Antibody Fv designs against a Streptomyces DUF7848 protein

The starting design is an antibody Fv whose heavy and light chains both rest on one helix, and the loop leading into it, of a DUF7848 domain-containing protein from Streptomyces. All structures and binding effects here are computed, and none is measured. Residues are numbered sequentially along each chain, not by an antibody scheme.

Target: MTHRRRYRYVEMNLAPDPAADPYTVRATCLTCADQSPEPEPSQSITGQHQQAQRWCTSHAARDHPDGRHLRYTAHVTLRWLVTPAEDIGPIAP

Starting design: VH: EVQLVESGGGLVQPGGSLRLSCAASGFTIRDGDIHWVRQAPGKGLEWLGEIHPLFRVRDYADSVKGRFTISADTSKNTAYLQMNSLRAEDTAVYYCARDGDDFFLGGIDYWGQGTLVTVSS VL: DIQMTQSPSSLSASVGDRVTITCRASQDVDDNLAWYQQKPGKAPKLLIYSADTLESGVPSRFSGSGSGTDFTLTISSLQPEDFATYYCQQGFFVPQTFGQGTKVEIK

Co-folded model of the target and the binder:
Amino acid sequence: MTHRRRYRYVEMNLAPDPAADPYTVRATCLTCADQSPEPEPSQSITGQHQQAQRWCTSHAARDHPDGRHLRYTAHVTLRWLVTPAEDIGPIAP
Amino acid sequence: EVQLVESGGGLVQPGGSLRLSCAASGFTIRDGDIHWVRQAPGKGLEWLGEIHPLFRVRDYADSVKGRFTISADTSKNTAYLQMNSLRAEDTAVYYCARDGDDFFLGGIDYWGQGTLVTVSS
Amino acid sequence: DIQMTQSPSSLSASVGDRVTITCRASQDVDDNLAWYQQKPGKAPKLLIYSADTLESGVPSRFSGSGSGTDFTLTISSLQPEDFATYYCQQGFFVPQTFGQGTKVEIK
């Protein structure tokens, strides 16, 4: 039997990271790189999107010395934790 | 036409388990934000949790966290509520519902007709 | 958790009356506030979202106002079909929460 130093194949679970906000939405102005405010802790998906959208329209309505700021991106950040579905022991050398 | 249909309600003993289904038509649940809300007989509305299948976002009310699990099968266009360790106070009509599909409207605009869960010894 | 407190818990009114229901959040929920109407044996129906935006197909006699912590639903001229229970709901924080409801009854 050939000696094999391989990982034991284990099903991995992917879930939101309980030590972090699992979901944040921010917008960025493509003209000046300013961003919408960081979401509040425990703020809902819907609330974060609405705030980011309102920030964009408010930011676009301001007087900017460098012209009109009309283009934006929205950024969704997910924070995950990966765990093995079962305990895995040390990998033998 | 947007529709949500709950099924799987019934009578169960305390400590038991039950799985509710929420079949969606007229929209794709992958892109939606699906909520579960319950109403005990003669009482007000209680939000239980939500799932956004595309982003794999799941949130729960403290009253059910650890006992209830929300999931979705996008190939069947169906959301689920798995209820474990049921208690008498879980007796209610259970609704599934959709929070808008465009621009995150901030309101739950389509509701199923509900399914009754009775937890009684 | 954010507590949503409605006032009054119930009221009696006549067709044609102006009805005002208030909702107070225990913390600032910006304008992420919805109003629902529910009739016995039926699912809730969305009336107002984002505090003041009327849902499509809802009669214009319904209006919402407020932001932050204090919100109001107004029915300018009550109609027979408006006798129902009304709920406010904040969606700004998880867990999302409903008010306890306001029952509007015929006098």
């Amino acid at each position: 039997m050939t000696h094999r130093r391989r990982y034991r194949y284990v099903e991995m679970n992917l879930a939101p990271d309980p030590a972090a906000d699992p979901y944040t939405v921010r917008a960025t102005c493509l003209t000046c790189a300013d961003q919408s405010p960081e979401p509040e802790p425990s703020q809902s998906i819907t609330g974060q999107h609405q705030q980011a959208q309102r920030w964009c329209t408010s930011h676009a309505a301001r007087d900017h010395p460098d012209g009109r700021h009309l283009r934006y991106t929205a950024h969704v950040t997910l924070r995950w934790l990966v765990t093995p579905a079962e305990d895995i022991g040390p990998i033998a050398p | 036409e947007v529709q949500l249909v709950e099924s799987g309600g019934g009578l169960v003993q305390p400590g038991g388990s039950l799985r509710l289904s929420c079949a969606a038509s007229g929209f794709t649940i992958r892109d939606g934000d699906i909520h579960w809300v319950r109403q005990a007989p003669g009482k007000g509305l209680e939000w239980l949790g939500e799932i956004h299948p595309l982003f794999r976002v799941r949130d729960y009310a403290d009253s059910v966290k650890g006992r209830f699990t929300i999931s979705a099968d996008t190939s069947k266009n169906t959301a689920y509520l798995q209820m474990n360790s049921l208690r008498a106070e879980d007796t209610a009509v259970y609704y599934c519902a959709r929070d808008g599909d465009d621009f995150f409207l901030g309101g739950i605009d389509y509701w199923g007709q509900g399914t009754l869960v009775t937890v009684s010894s | 958790d954010i507590q949503m407190t409605q006032s009054p818990s119930s009221l009696s009114a006549s067709v044609g009356d102006r009805v005002t229901i208030t909702c107070r959040a225990s913390q600032d929920v910006d304008d992420n506030l919805a109003w629902y109407q529910q009739k016995p044996g039926k699912a809730p129906k969305l009336l107002i979202y984002s505090a003041d935006t009327l849902e499509s197909g809802v009669p214009s006699r319904f209006s919402g106002s407020g932001s932050g912590t204090d919100f109001t639903l107004t029915i300018s001229s009550l109609q027979p079909e408006d006798f129902a229970t009304y709920y406010c709901q904040q969606g700004f924080f998880v867990p999302q929460t409903f008010g306890q409801g306001t029952k509007v009854e015929i006098k």

Light-chain G91, F92 and V94 in CDR-L3 run along the target's loop at S42 to S44, making backbone hydrogen bonds. On the target's helix, heavy-chain F104 in CDR-H3 packs against T46 and H49, both chains hydrogen-bond to Q50, and light-chain D31 forms a salt bridge with R54. Heavy-chain F55 and V57 in CDR-H2 cover a patch formed by target Y23, I45 and V76. Each mutant is made from the template, the best design so far, and compared with it.

Probably, heavy-chain F55Y with F103L leaves the Fv binding just as tightly, going by the prediction. Y55 keeps target V76 and trades Y23 for I45, while position 103 only grazes target Q53 as either residue. Exchanging one packing partner and altering a peripheral side chain appears to change little. The template stays.

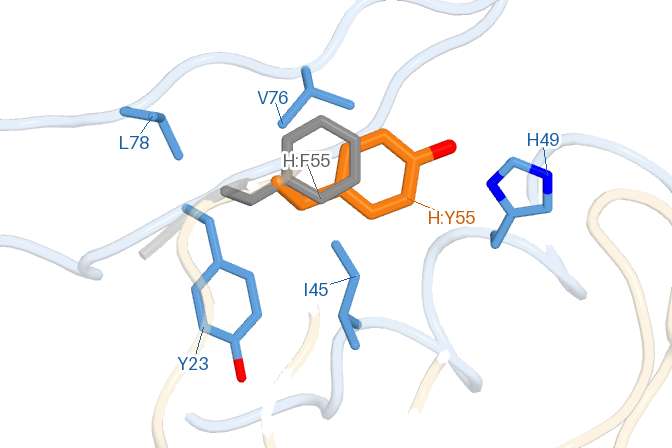
Heavy-chain F55Y near target Y23, I45 and V76, with the old side chain in gray, the new one in orange and target residues in blue. The close-ups each come from a single predicted structure, whose polar contacts are dashed; only those that persist from model to model count as bonds in the text.

Of the template and the heavy-chain G106E mutant, neither is predicted to bind better. The CDR-H3 glycine skims target T46 and Q50, and the glutamate skims Q53 without finding a charged partner. Heavy-chain L105 takes over packing on target H49 from F104 and loses its backbone hydrogen bond to Q50. The loop seems to rearrange for no net gain, and the edit is dropped.

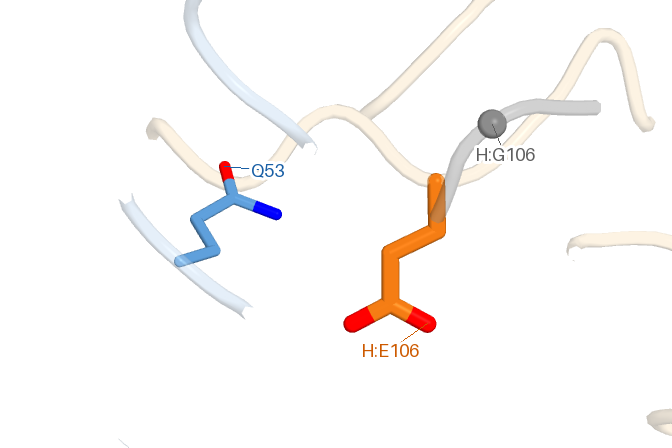
Heavy-chain G106E beside target Q53, with the old binder laid onto the new pose.

Note on heavy-chain F104W with light-chain F93N: predicted binding goes down. F104 lies against the target's helix in the template, and F93 sits loosely along target E40 to S44. The mutant cannot be placed reliably, so its contacts offer no explanation. Tryptophan may be too bulky, or the light-chain ring may be missed. Neither edit is kept.

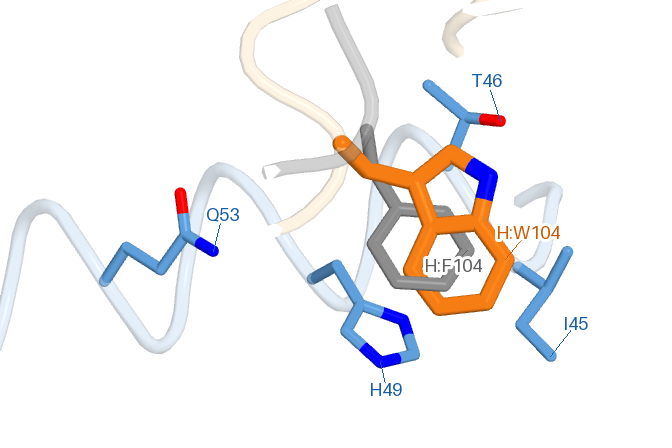
Heavy-chain F104W with target I45, T46, H49 and Q53.

It would seem that light-chain F92N leaves predicted affinity higher. The phenylalanine packs on target Q43, whereas the asparagine hydrogen-bonds to it, keeps the backbone pairing with S44 and adds another hydrogen bond there. A short amide plausibly suits this polar loop better than a ring does. Light-chain F93 also settles onto target E40, while heavy-chain F55 leaves V76. This mutant becomes the template.

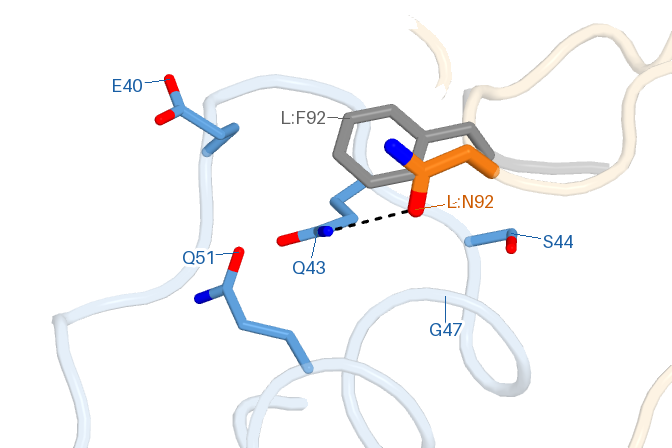
Light-chain F92N among target E40, Q43, S44 and Q51.

Note: heavy-chain V57I with light-chain D31Y is expected to strengthen the complex. Isoleucine, one carbon larger, reaches target P22 as well as Y23 and I45. In CDR-L1, Y31 packs against target R54 in place of the salt bridge, as aromatic rings often do with arginine. Heavy-chain F55 gains target L78, and heavy-chain R56 packs on P16 and hydrogen-bonds to the L14 backbone. The wider footprint may account for the gain, though the two edits cannot be separated. Both go into the template.

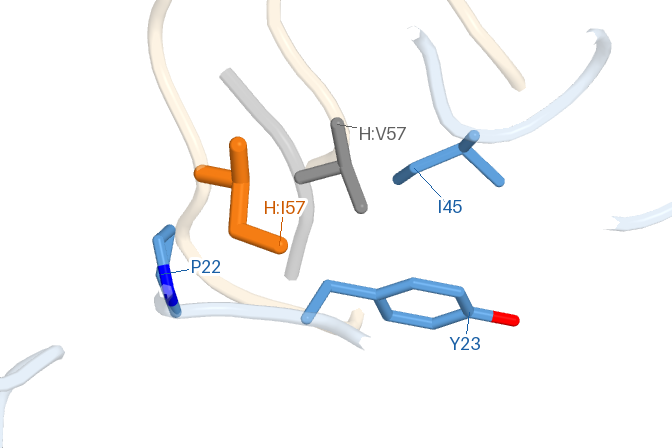
Heavy-chain V57I against target P22, Y23 and I45.

Heavy-chain F104P with L105F probably leaves the Fv binding more tightly in the model. F104, by now on target I45 and H49, gives way to a proline that packs on T46, H49, Q50 and Q53 and retains the backbone hydrogen bond to Q50. F105 exchanges the leucine's backbone bond to Q50 for packing on Q50 and Q53. Heavy-chain F103 gains target H49 but loses a bond to Q53, and light-chain G91 gains one to T46. A compact, rigid residue beside an aromatic one may let CDR-H3 lie closer along the helix. The pair is carried forward.

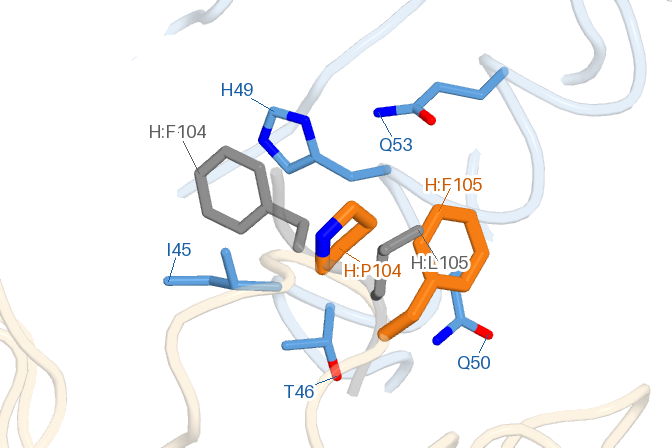
Heavy-chain F104P and L105F along target T46, H49, Q50 and Q53.

Between the template and the light-chain D30W plus N92Q mutant, the template is by far the better predicted binder. D30, which in this template forms a salt bridge with target R54, becomes a tryptophan packed on Q51. The longer Q92 keeps its bonds to target S44 and reaches Q51, but only packs on Q43. Heavy-chain P104 also loses target H49 and Q53. Either the missing charge or the longer amide could be responsible, and both edits are discarded.

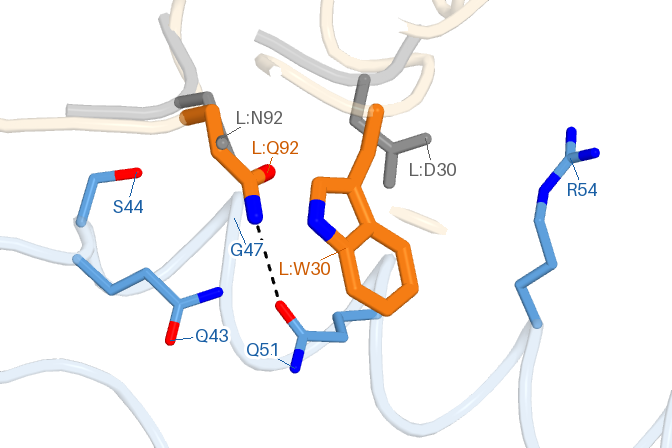
Light-chain N92Q and D30W near target Q43, S44, Q51 and R54.

Note on heavy-chain F55Y with F105L: predicted binding drops sharply. Y55 swaps target Y23 for V76. L105 recovers its backbone bond to target Q50, but neither it nor P104 now packs on Q50 or Q53. Since F55Y appeared in a neutral mutant earlier, losing the ring at 105 is the likelier cause, although that comparison involved a different template. Neither edit is retained.

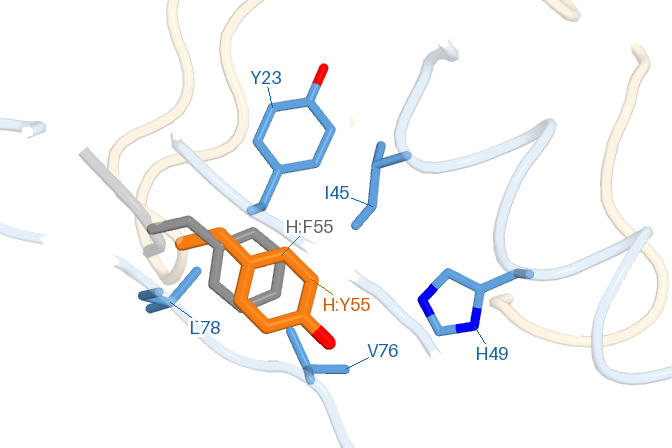
Heavy-chain F55Y with target Y23, I45, V76 and L78.

It would seem that light-chain G91H leaves predicted affinity much lower. The glycine backbone hydrogen-bonds to target S44 and T46, and histidine keeps only the S44 bond. Light-chain N32 loses its hydrogen bond to T46 too. There is probably little room for a side chain where CDR-L3 meets the start of the helix, and the glycine stays.

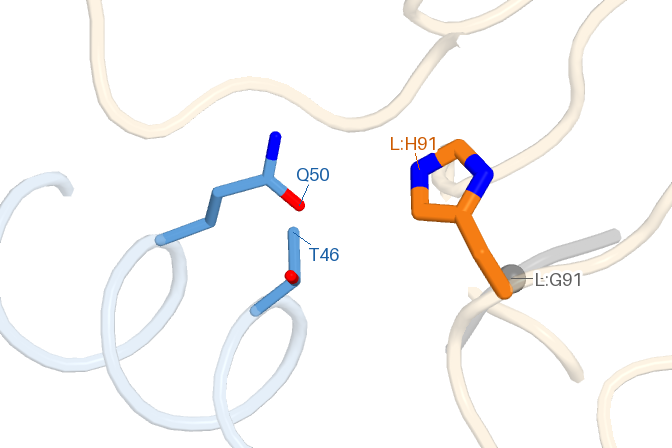
Light-chain G91H beside target T46 and Q50.

Note: heavy-chain P104D is expected to weaken the complex greatly. Where proline fits against the helix, aspartate makes no lasting contact. Heavy-chain F103 loses target H49, and light-chain N32 and G91 lose T46, which bonds instead to heavy-chain D33 and D99. A charged group seems a poor substitute for a nonpolar ring on this uncharged face of the helix. The template is unchanged.

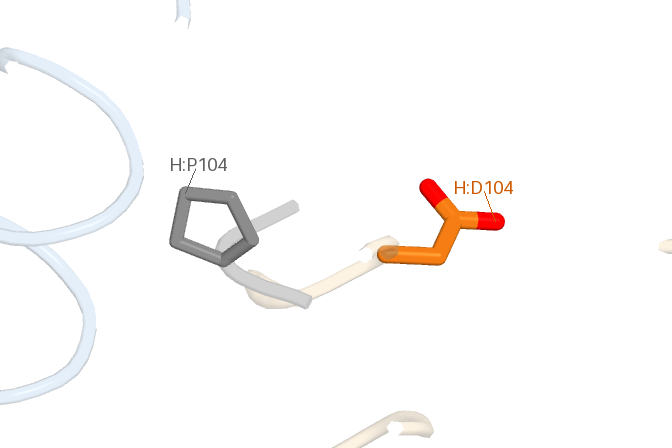
Heavy-chain P104D, with the old binder laid onto the new pose and no target residue near enough to draw.

Probably, heavy-chain P104G with light-chain V94Y leaves the modelled Fv binding less tightly. Glycine gives up the proline's packing and its bond to target Q50, and merely brushes T46. Y94 keeps the valine's contacts with target S42 and S44 and adds a hydrogen bond to the I45 backbone. The loss at 104 looks like the main cost, though it is not isolated. Both edits are left behind.

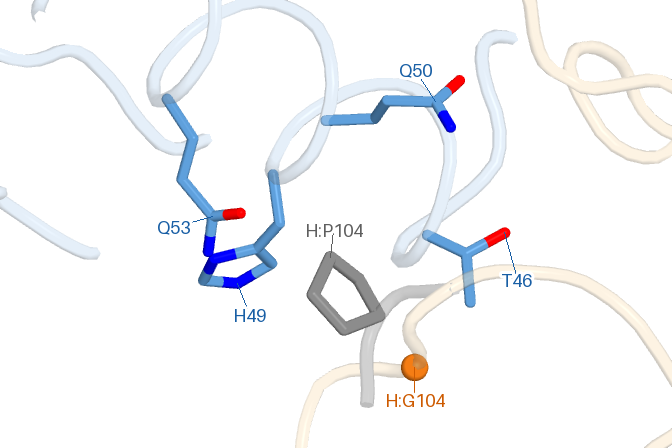
Heavy-chain P104G facing target T46, H49, Q50 and Q53.

Of the template and the light-chain F93K mutant, the predicted better binder is the template, by a wide margin. F93 packs on target E40 and Q43. Lysine forms a salt bridge with E40 and packs on S42 and Q43, but heavy-chain P104 slips off target Q50 and Q53, and light-chain N32 off T46. An exposed salt bridge often yields little, and the ring may help hold the whole Fv in position. F93 stays.

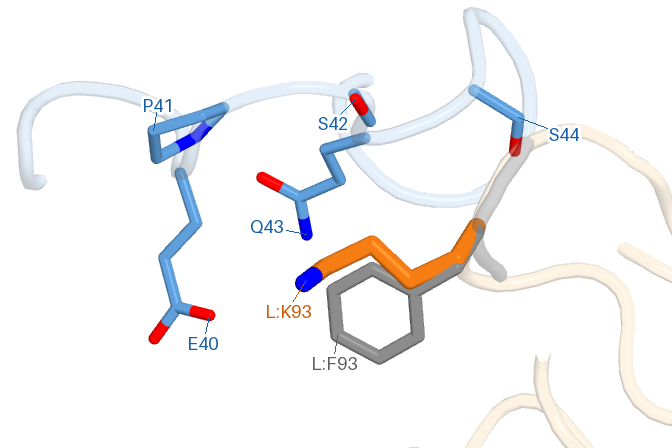
Light-chain F93K along target E40 to S44.

Note on heavy-chain F103I with light-chain D30P: predicted binding falls steeply. F103 packs on target T46 and H49, while isoleucine only grazes H49 and Q53. P30 loses the salt bridge to target R54 and has no steady partner. Heavy-chain P104 again lets go of target Q50 and Q53. Either edit could matter, since position 103, which tolerated leucine when it was peripheral, is now part of the interface. Neither is adopted.

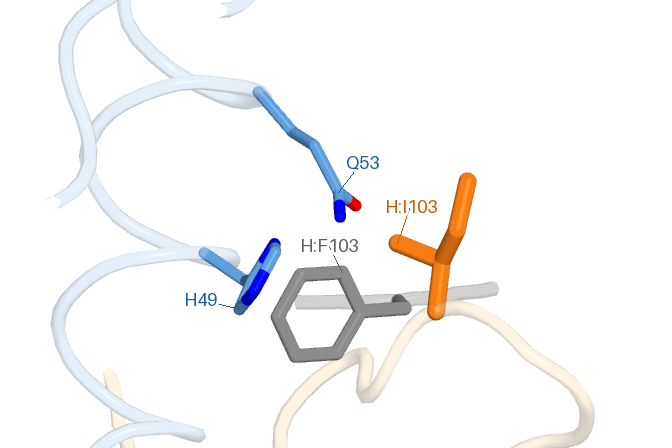
Heavy-chain F103I near target H49 and Q53, with the old binder laid onto the new pose.

It would seem that heavy-chain I57R with light-chain V94W leaves computed affinity lower. Arginine packs on target P22 and I45 but abandons the isoleucine's partner, Y23. W94 keeps the valine's contacts and adds target Q43 and I45. The contacts do not clearly explain the decline, though a charge may sit poorly on the largely nonpolar patch under CDR-H2. The template stands.

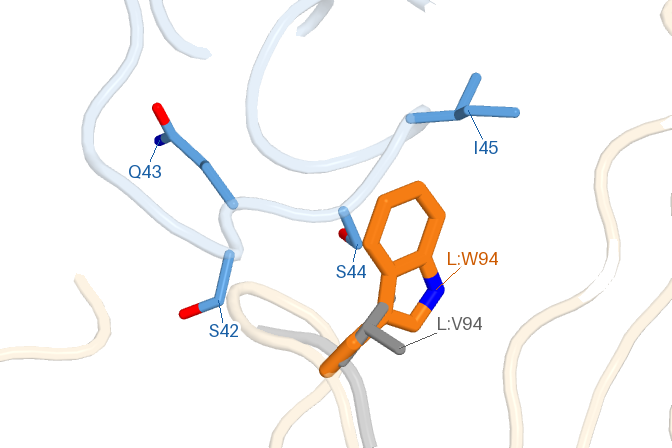
Light-chain V94W against target S42, Q43, S44 and I45.

Note: heavy-chain F55Y with F105W is expected to weaken the complex severely. Y55 loses target Y23 and I45 and picks up V76. W105 packs on target I45, T46 and H49 instead of Q50 and Q53, keeping only a backbone bond to Q50, while heavy-chain F103 and P104 lose H49. The larger ring appears to displace its neighbours, though F55Y may share the blame. Neither edit is kept.

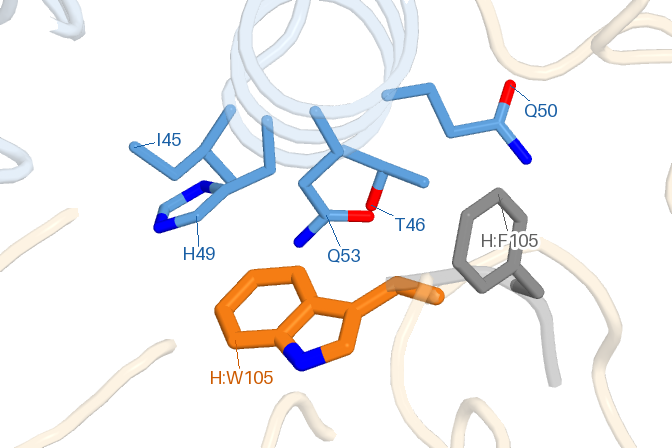
Heavy-chain F105W with target I45, T46, H49, Q50 and Q53.

The best design overall carries heavy-chain V57I, F104P and L105F with light-chain D31Y and F92N. It is predicted to bind far better than the starting design, with moderate confidence in the modelled interface.

Final design: VH: EVQLVESGGGLVQPGGSLRLSCAASGFTIRDGDIHWVRQAPGKGLEWLGEIHPLFRIRDYADSVKGRFTISADTSKNTAYLQMNSLRAEDTAVYYCARDGDDFPFGGIDYWGQGTLVTVSS VL: DIQMTQSPSSLSASVGDRVTITCRASQDVDYNLAWYQQKPGKAPKLLIYSADTLESGVPSRFSGSGSGTDFTLTISSLQPEDFATYYCQQGNFVPQTFGQGTKVEIK

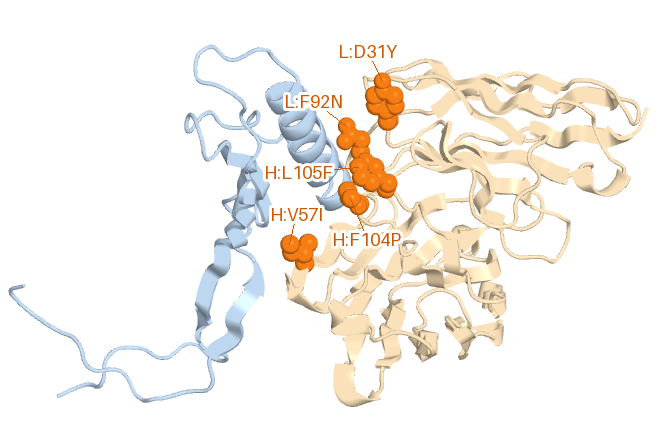
The whole final complex, with the target in pale blue, the binder in pale orange and side chains that differ from the start as orange spheres.

The predictions favor close, uncharged packing on the target's helix at T46, H49, Q50 and Q53, supplied by heavy-chain F103, P104 and F105. On the target's loop at E40 to S44, they favor backbone hydrogen bonds from CDR-L3, with glycine at light-chain 91, a short amide at 92 and an aromatic ring at 93. With less certainty, because these edits came in pairs, they favor nonpolar heavy-chain F55 and I57 over target Y23, I45 and L78, a small light-chain V94, and light-chain D30 and Y31 at target R54.

The clearest things to avoid are aspartate at heavy-chain 104 and, in the light chain, a bulky side chain at 91 or lysine at 93. Leucine or tryptophan at heavy-chain 105 beside P104 is also suspect. New contacts, even a salt bridge, are not predicted to pay when they come at the cost of CDR-H3's fit on the helix or the light chain's hydrogen bonds to target T46.